Side-chain choices in a minibinder against ribose 5-phosphate isomerase B

The starting design is a 77-residue minibinder that lays its second and third helices against bacterial ribose 5-phosphate isomerase B. All structures and outcomes here come from computed predictions, with no affinity measured.

Target sequence: MTTDRKIAVAADHAGLRLKSVIGEELEALGWRVLDLGTDGPEAVDYPDYGDALAVALGSGEAGCGVLVCGTGIGIAIAANRHPHVRAAVCHDVTTARLARRHNDANVLALGARIVGEQVARDCLRAFLATAYEGGRHDPRVAKLGRPAPGGPREDVADAAV

Starting design: MSEYERELERLLREMEEEAVKGTEEGVDEAVKLLVKIYILIMKYNPGFSDEELERLLRALSEGFAERVREVEEARRR

Co-folded model of the target and the binder:
């Protein structure tokens, strides 16, 4: 049995170019890239791609991913609504390394308007090369995986009428 | 049949065709089709509540994973 390193990537239209840069870097590093879109410059809704990445990770075919939007923040918020996703918005090697080491982040989120191509490549390499420390971090990370008690929803939003 | 229903049926059929190949490439394409199916459903159902969306995402992910396991087990015969 041969195990391939497989990673999912997704971006909205603002992150399209940086996703391409990230894809090239991943392939150069020997990763198989599952590119979940978007595929073109037409405007899309970034929450759909955060959710798409969560679906791909839930399928079991990729254990980690990269998300890109304008700032990285919105797409990470969307992905983090899923208990199995721990997306970290990173803008330098230190945030990328610590997201892995301390928080067991499984998704790197980048802002195409925030970081340049070289910083994005550096973040990616640090993220992929850094092991989770475990230990004292485990009980805190476990709390991140608990389902949210609920948010604004039609069935629980009666009081907001 | 609406255009939405026709496209959904097409994507579902293509996803199954790729998954049953039993190759890494086929599974990769099937995952990409699963994502396209999700995006299509959201495009045509913008009123889904957070609970409906979470149930959909869970069902898609779990069903796909089970199907991939079924194909892998069948190939080992």
């Amino acid at each position: 049995m041969t195990t391939d390193r497989k990673i999912a990537v997704a971006a909205d239209h603002a992150g399209l170019r940086l996703k391409s840069v990230i894809g090239e870097e991943l392939e150069a590093l020997g990763w198989r890239v599952l590119d979940l879109g978007t595929d073109g410059p037409e405007a899309v809704d970034y929450p759909d791609y955060g959710d798409a990445l969560a679906v791909a990770l839930g399928s079991g075919e990729a254990g980690c991913g990269v998300l890109v939007c304008g700032t990285g923040i919105g797409i990470a918020i969307a992905a983090n609504r899923h208990p199995h996703v721990r997306a970290a918005v990173c803008h330098d090697v230190t945030t990328a390394r610590l997201a892995r080491r301390h928080n067991d982040a499984n998704v790197l989120a980048l802002g195409a308007r925030i970081v340049g191509e070289q910083v994005a490549r550096d973040c990616l390499r640090a993220f992929l090369a850094t092991a989770y420390e475990g230990g004292r971090h485990d009980p805190r990370v476990a709390k991140l995986g608990r389902p949210a008690p609920g948010g604004p929803r039609e069935d629980v939003a009666d009081a907001a009428v | 049949m609406s255009e939405y229903e026709r496209e959904l049926e097409r994507l579902l059929r293509e996803m199954e065709e790729e998954a049953v190949k039993g190759t890494e490439e086929g599974v990769d394409e099937a995952v990409k089709l699963l994502v396209k199916i999700y995006i299509l459903i959201m495009k045509y159902n913008p009123g889904f509540s957070d609970e409906e969306l979470e149930r959909l995402l869970r069902a898609l992910s779990e069903g796909f994973a089970e199907r991939v396991r079924e194909v892998e087990e069948a190939r080992r015969r």

Along the binder's helix 2, Val31, Leu34 and Val35 cover a nonpolar patch formed by target Leu34, Leu36, Ala52, Val55 and Ala56, while binder Glu24 and Asp28 form salt bridges to basic residues on the target's strands. From helix 3, Leu57, Ser61 and Phe64 rest against target Val55, Gly58 and Ser59, and binder Asp50 pairs with target Arg81.

Every substitution below is in the binder. Each candidate is made from, and compared with, the best design so far, called the parent.

1. True or false: would the V31L, F64R candidate outperform the parent in predicted binding? Result: False, it would fall far short. In the parent, Val31 on helix 2 nestles among target Leu34, Ala56 and Glu61, and Phe64 on helix 3 leans on target Ser59. The candidate cannot be placed reliably on the target. Leucine may crowd the patch, and charged arginine may be a poor stand-in for a flat ring, but their effects cannot be separated.

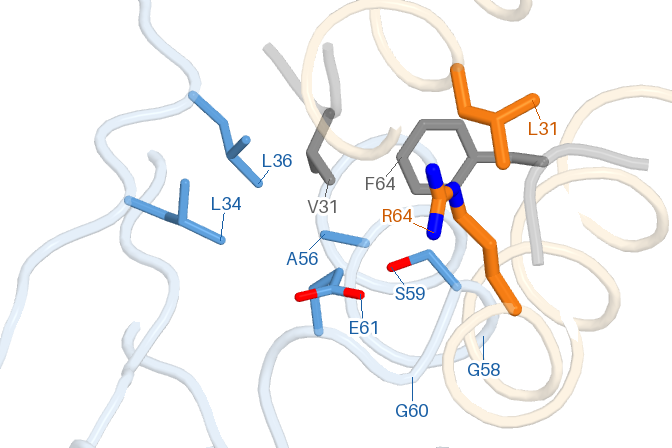
V31L and F64R are laid onto the parent's pose near target Leu34, Ala56, Ser59 and Glu61, with old side chains gray, new ones orange and target residues blue. Dashes in these pictures mark polar contacts in a single prediction; the text goes by what most predictions agree on, which may be fewer bonds.

2. Is the V35L candidate predicted to hold the target more tightly? Result: Seemingly not; its grip loosens greatly. Val35, midway along helix 2, touches target Leu36 and Ala52, whereas the leucine version has no dependable binding position. Both side chains are nonpolar, so the likely problem is fitting a longer one into a snug space.

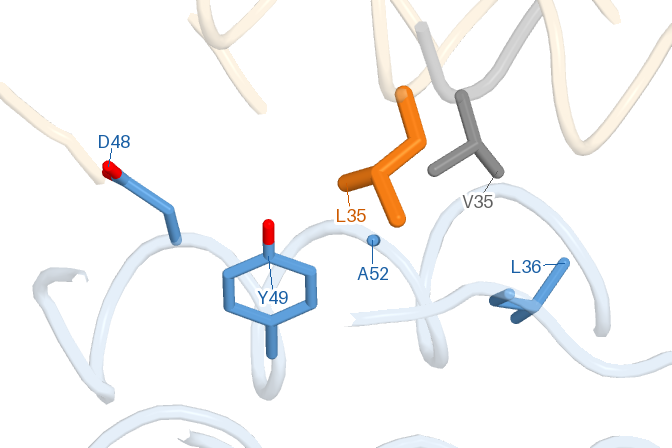
V35L is overlaid on the parent's pose beside target Leu36 and Ala52.

3. Is the K32Y, F64S candidate expected to bind worse than the parent? Result: Yes, far worse. The parent's Lys32, on helix 2, lies against target Leu34, and its Phe64 covers target Ser59. The candidate's placement is uncertain. A rigid tyrosine might fit less well than flexible lysine, and serine offers much less surface than phenylalanine; either or both could be responsible.

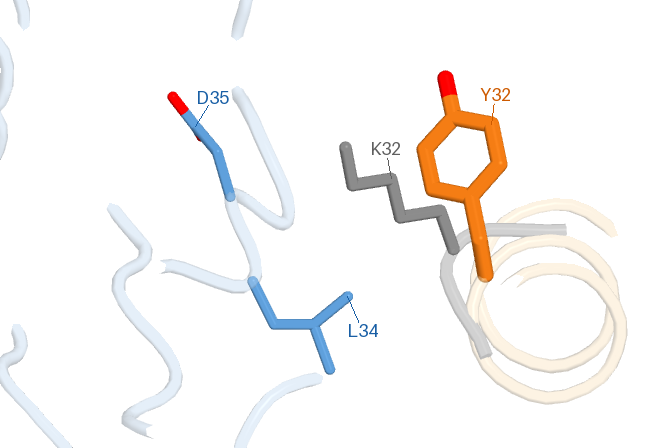
K32Y is shown with target Leu34 and Asp35.

4. Does the V27S substitution tend to improve or spoil modelled binding? Result: It tends to spoil it badly. Val27, early in helix 2, rests against Glu61 in a target loop, and no trustworthy arrangement emerges with serine. Although glutamate is charged, its side chain has a hydrocarbon stem, which valine may cover better than a small polar residue can.

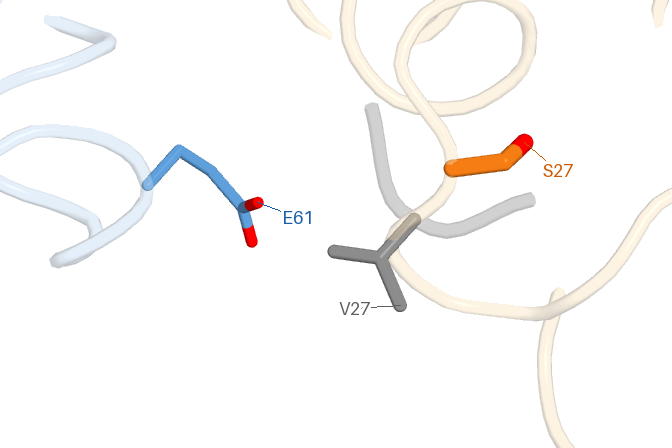
V27S appears next to target Glu61.

5. True or false: would the E25D, K32E candidate beat the parent in computed binding? Result: False, it would do far worse. On helix 2, Glu25 only grazes target Arg32, while Lys32 meets target Leu34. The new contacts are too uncertain to describe. Reversing the charge at position 32 could bring repulsion from nearby target Asp35, though the shortening at position 25 may also matter.

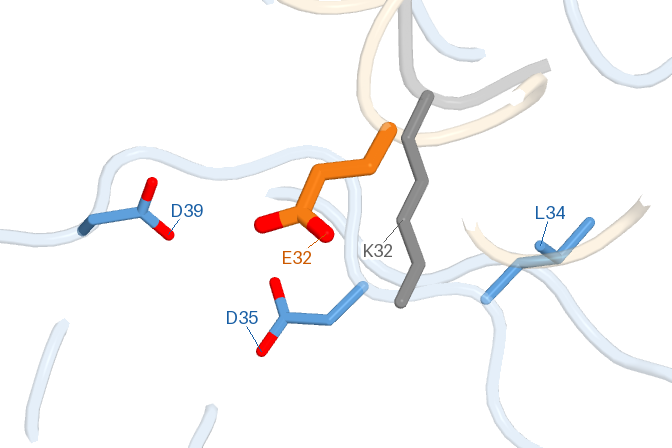
K32E is superimposed on the parent's pose near target Leu34, Asp35 and Asp39.

6. Does the I39L, A65Q candidate hold on more tightly in the prediction? Result: Seemingly yes, by a wide margin. Ile39 on helix 2 has no consistent partner, but Leu39 reaches target Asp48. On helix 3, Ala65 merely brushes target Ser59, whereas Gln65 lies against it and hydrogen-bonds to the backbone of target Gly58. Binder Val31 also gains contact with that serine. Glutamine's length and amide seem suited to the end of this target helix, although neither substitution is tested alone. Both carry forward into the new parent.

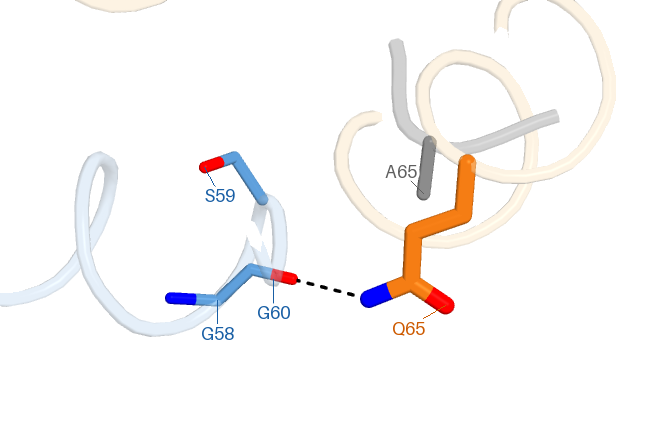
A65Q is shown beside target Gly58, Ser59 and Gly60.

7. Is the V31M, F64K candidate a worse predicted binder than the parent? Result: Yes, much worse. Binder Val31 now sits among target Leu34, Ala56, Ser59 and Glu61, with binder Phe64 against the same serine. The candidate finds no convincing fit. As in candidate 1, a longer residue at 31 accompanies a positive charge at 64, so crowding and loss of the ring both remain plausible causes.

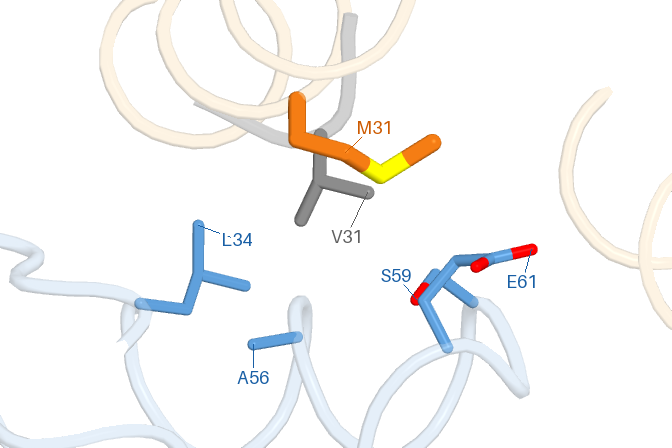
V31M is laid onto the parent's pose among target Leu34, Ala56, Ser59 and Glu61.

8. Would you expect V35Y to improve or spoil binding? Result: It is predicted to spoil it severely. In this parent, Val35 sits against Ala52 and Val55 on the target's helix; with tyrosine, the binding arrangement is unresolved. Together with V35L, this suggests that the site has little room for anything larger than valine.

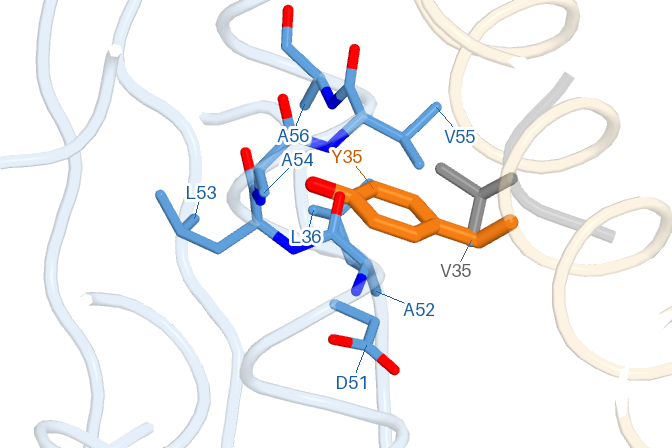
V35Y is overlaid on the parent's pose near target Leu36, Ala52 and Val55.

9. True or false: would the F48M candidate surpass the parent in modelled binding? Result: False, it would underperform. Position 48 lies in the binder loop between helices 2 and 3, where neither phenylalanine nor methionine keeps contact with the target. The contacts do not explain the loss, though the ring might support the binder's own fold.

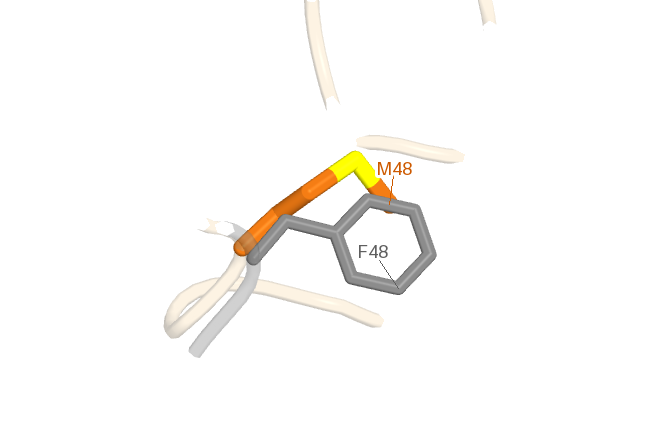
F48M is shown with no target residue close enough to draw.

10. Is the L39V candidate expected to grip the target more firmly? Result: Seemingly not; its hold weakens. Binder Leu39 touches target Asp48, and valine gives up that contact. The earlier isoleucine also lacks it, so leucine, which branches farther from the backbone than either, may place its bulk where the target can meet it.

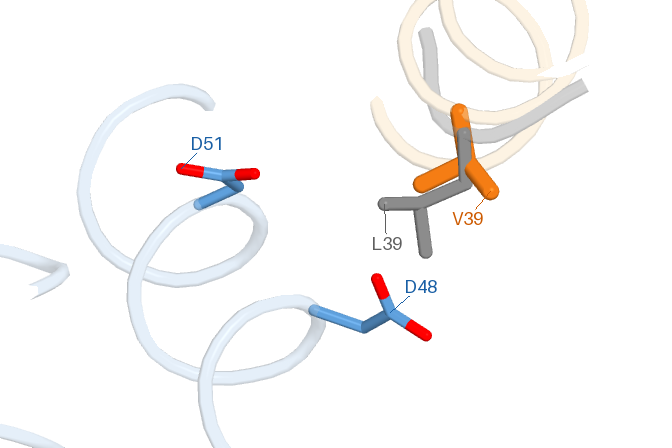
L39V appears with target Asp48 and Asp51.

11. Is predicted binding worse for the F64H candidate than for the parent? Result: Yes, far worse. Binder Phe64 lies over target Ser59, but the histidine version cannot be positioned with confidence. Here position 64 changes alone, and a smaller, more polar ring does not suffice. A need for broad nonpolar surface would also fit the candidates carrying arginine, serine or lysine there.

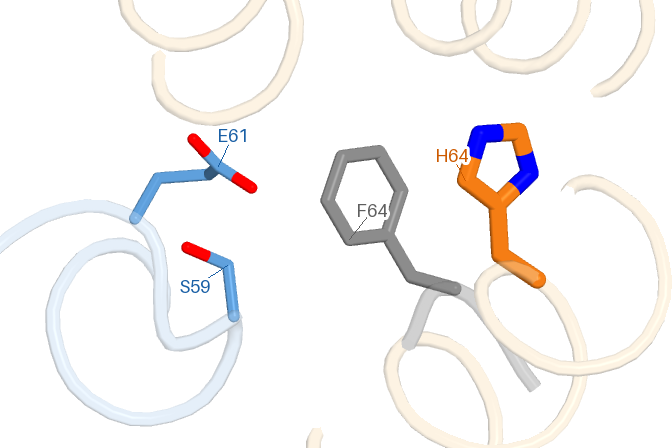
F64H is superimposed on the parent's pose beside target Ser59 and Glu61.

12. Does V68H tend to help or harm computed binding? Result: It tends to harm it greatly. Val68 on helix 3 only skims target Glu61, and His68 has no lasting target contact. Losses appear elsewhere: binder Val31 leaves target Ser59, binder Met42 leaves target Asp51, and the salt bridge from binder Asp50 to target Arg81 breaks. The larger, more polar histidine may disturb how the helices sit.

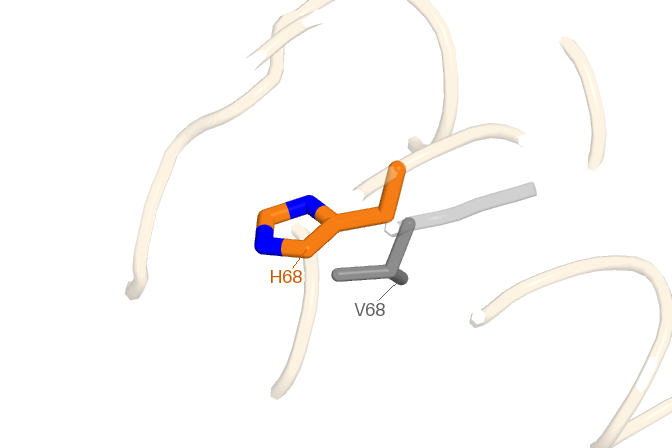
V68H is shown with the parent laid onto the new pose and no target residue near enough to draw.

13. True or false: would the D50Q candidate outperform the parent in predicted binding? Result: True, it would. At the start of helix 3, Asp50 forms a salt bridge with target Arg81, whereas Gln50 hydrogen-bonds to that residue's backbone. A longer, neutral amide may suit this edge better, since exposed salt bridges often contribute little in competition with water. D50Q carries forward.

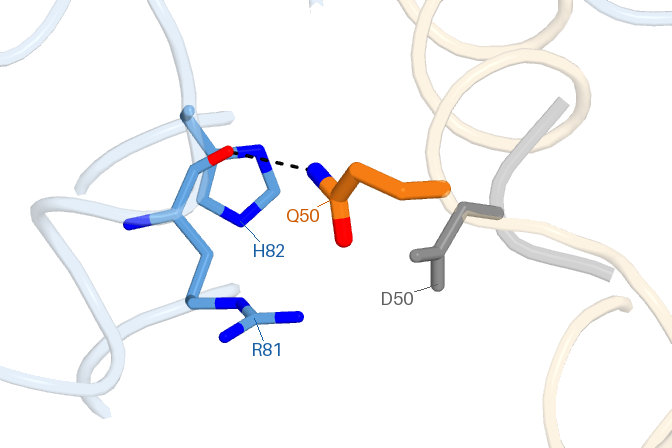
D50Q is shown near target Arg81 and His82.

14. Does the M42K, L56V candidate have a tighter modelled hold on the target? Result: Seemingly yes. Met42, late in helix 2, simply touches target Asp51, while Lys42 forms a salt bridge with it. Position 56 on helix 3 has no regular target partner before or after. Binder Leu39 also gains contact with target Asp51, and binder Glu54 now touches and hydrogen-bonds to target His82. The charge pairing is a plausible contributor, but its effect is not separated from that of L56V. Both substitutions join the parent.

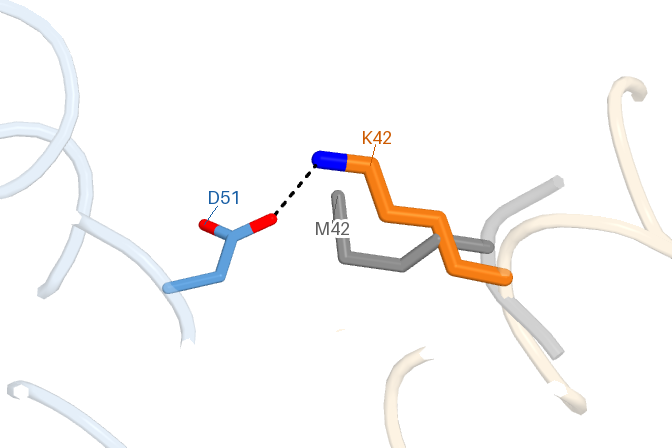
M42K appears beside target Asp51.

15. Is the V27T, L40A candidate predicted to bind less well than the parent? Result: Yes, by a large margin. On helix 2, Thr27 keeps valine's contact with target Glu61, and neither Leu40 nor Ala40 steadily engages the target. Binder Glu24 even gains a salt bridge to target Lys6, so the contacts leave the drop unexplained. Added polarity at 27 would agree with V27S, but trimming Leu40 could also weaken the binder's internal packing.

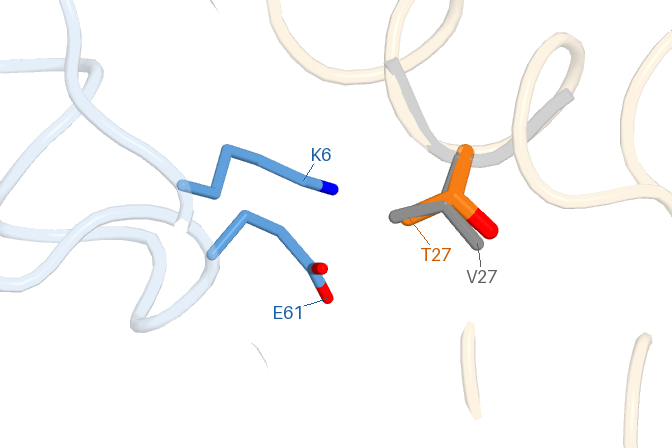
V27T is shown with target Lys6 and Glu61.

16. Can you tell whether Q50L tends to improve or spoil predicted binding? Result: It tends to spoil it sharply. In the current parent, Gln50 makes only glancing contact with target Arg81 and His82. Leu50 settles against target Ala54, Val55 and His82, and the binder shifts. Its Glu24 gains a salt bridge to target Lys6, but its Glu54 loses contact with target His82 and Pro83, including the hydrogen bond. Unlike aspartate or glutamine, leucine may draw the binder into a poorer overall position as it buries itself.

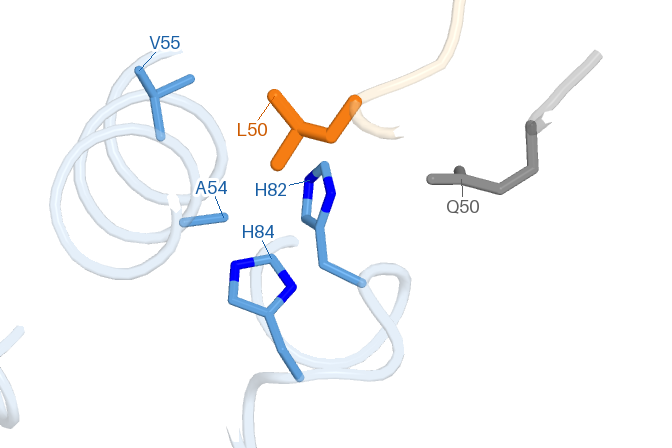
Q50L is shown near target Ala54, Val55 and His82, with the parent laid onto the new pose.

17. True or false: would the E54T candidate outdo the parent in computed binding? Result: False, the two would roughly tie. Glu54 on helix 3 hydrogen-bonds to target His82 and touches both it and Pro83. Thr54 retains only the proline contact, while binder Tyr38 picks up a contact with the histidine. That gain may offset the loss, or the hydrogen bond may be worth little. The parent stays.

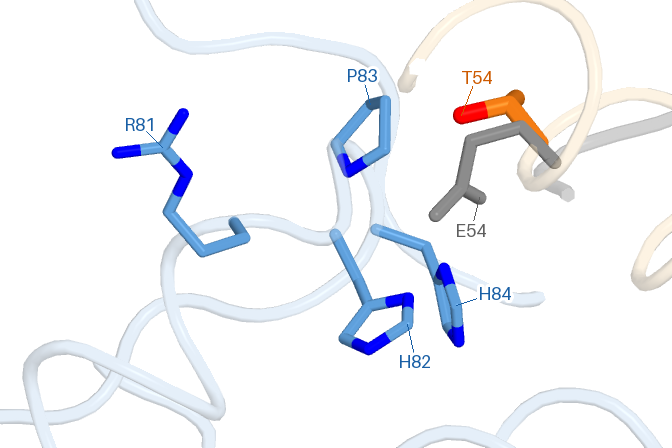
E54T appears beside target Arg81, His82, Pro83 and His84.

The best design overall is candidate 14, which carries I39L, M42K, D50Q, L56V and A65Q. It ranks far above the start in predicted binding, and its interface is modelled with confidence.

Final design: MSEYERELERLLREMEEEAVKGTEEGVDEAVKLLVKIYLLIKKYNPGFSQEELERVLRALSEGFQERVREVEEARRR

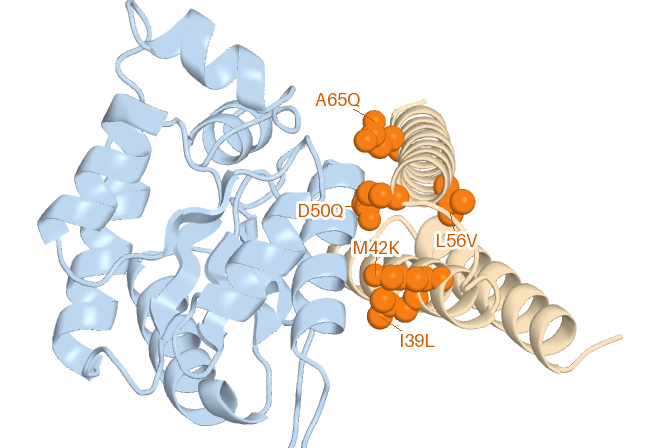
The whole final complex is shown with the target pale blue, the binder pale orange and side chains that differ from the start as orange spheres.

Against this target, the predictions favor compact nonpolar side chains along helix 2: Val27 against target Glu61, and Val31 and Val35 over the patch of target Leu34, Ala52, Val55 and Ala56. The evidence is direct at 27 and 35, whereas 31 changes only alongside 64. On helix 3 they favor the large nonpolar ring of Phe64 over target Ser59 and Glu61. Binder Glu24, Asp28, Leu34, Tyr38, Leu57 and Ser61 also line the interface, but their alternatives are untested.

Around this centre, the predictions favor reach and matching polarity: Leu39 by target Asp48, a neutral polar Gln50 near target Arg81 and, each as part of a pair of substitutions, Lys42 opposite target Asp51 and Gln65 at the backbone of target Gly58. Binder position 54 accepts glutamate or threonine. They disfavor extra bulk at binder position 35, serine at 27, polar replacements at 64, leucine at 50 and both pairs that replace Lys32. They also favor keeping binder Phe48 and Val68, even though these make little or no contact with the target.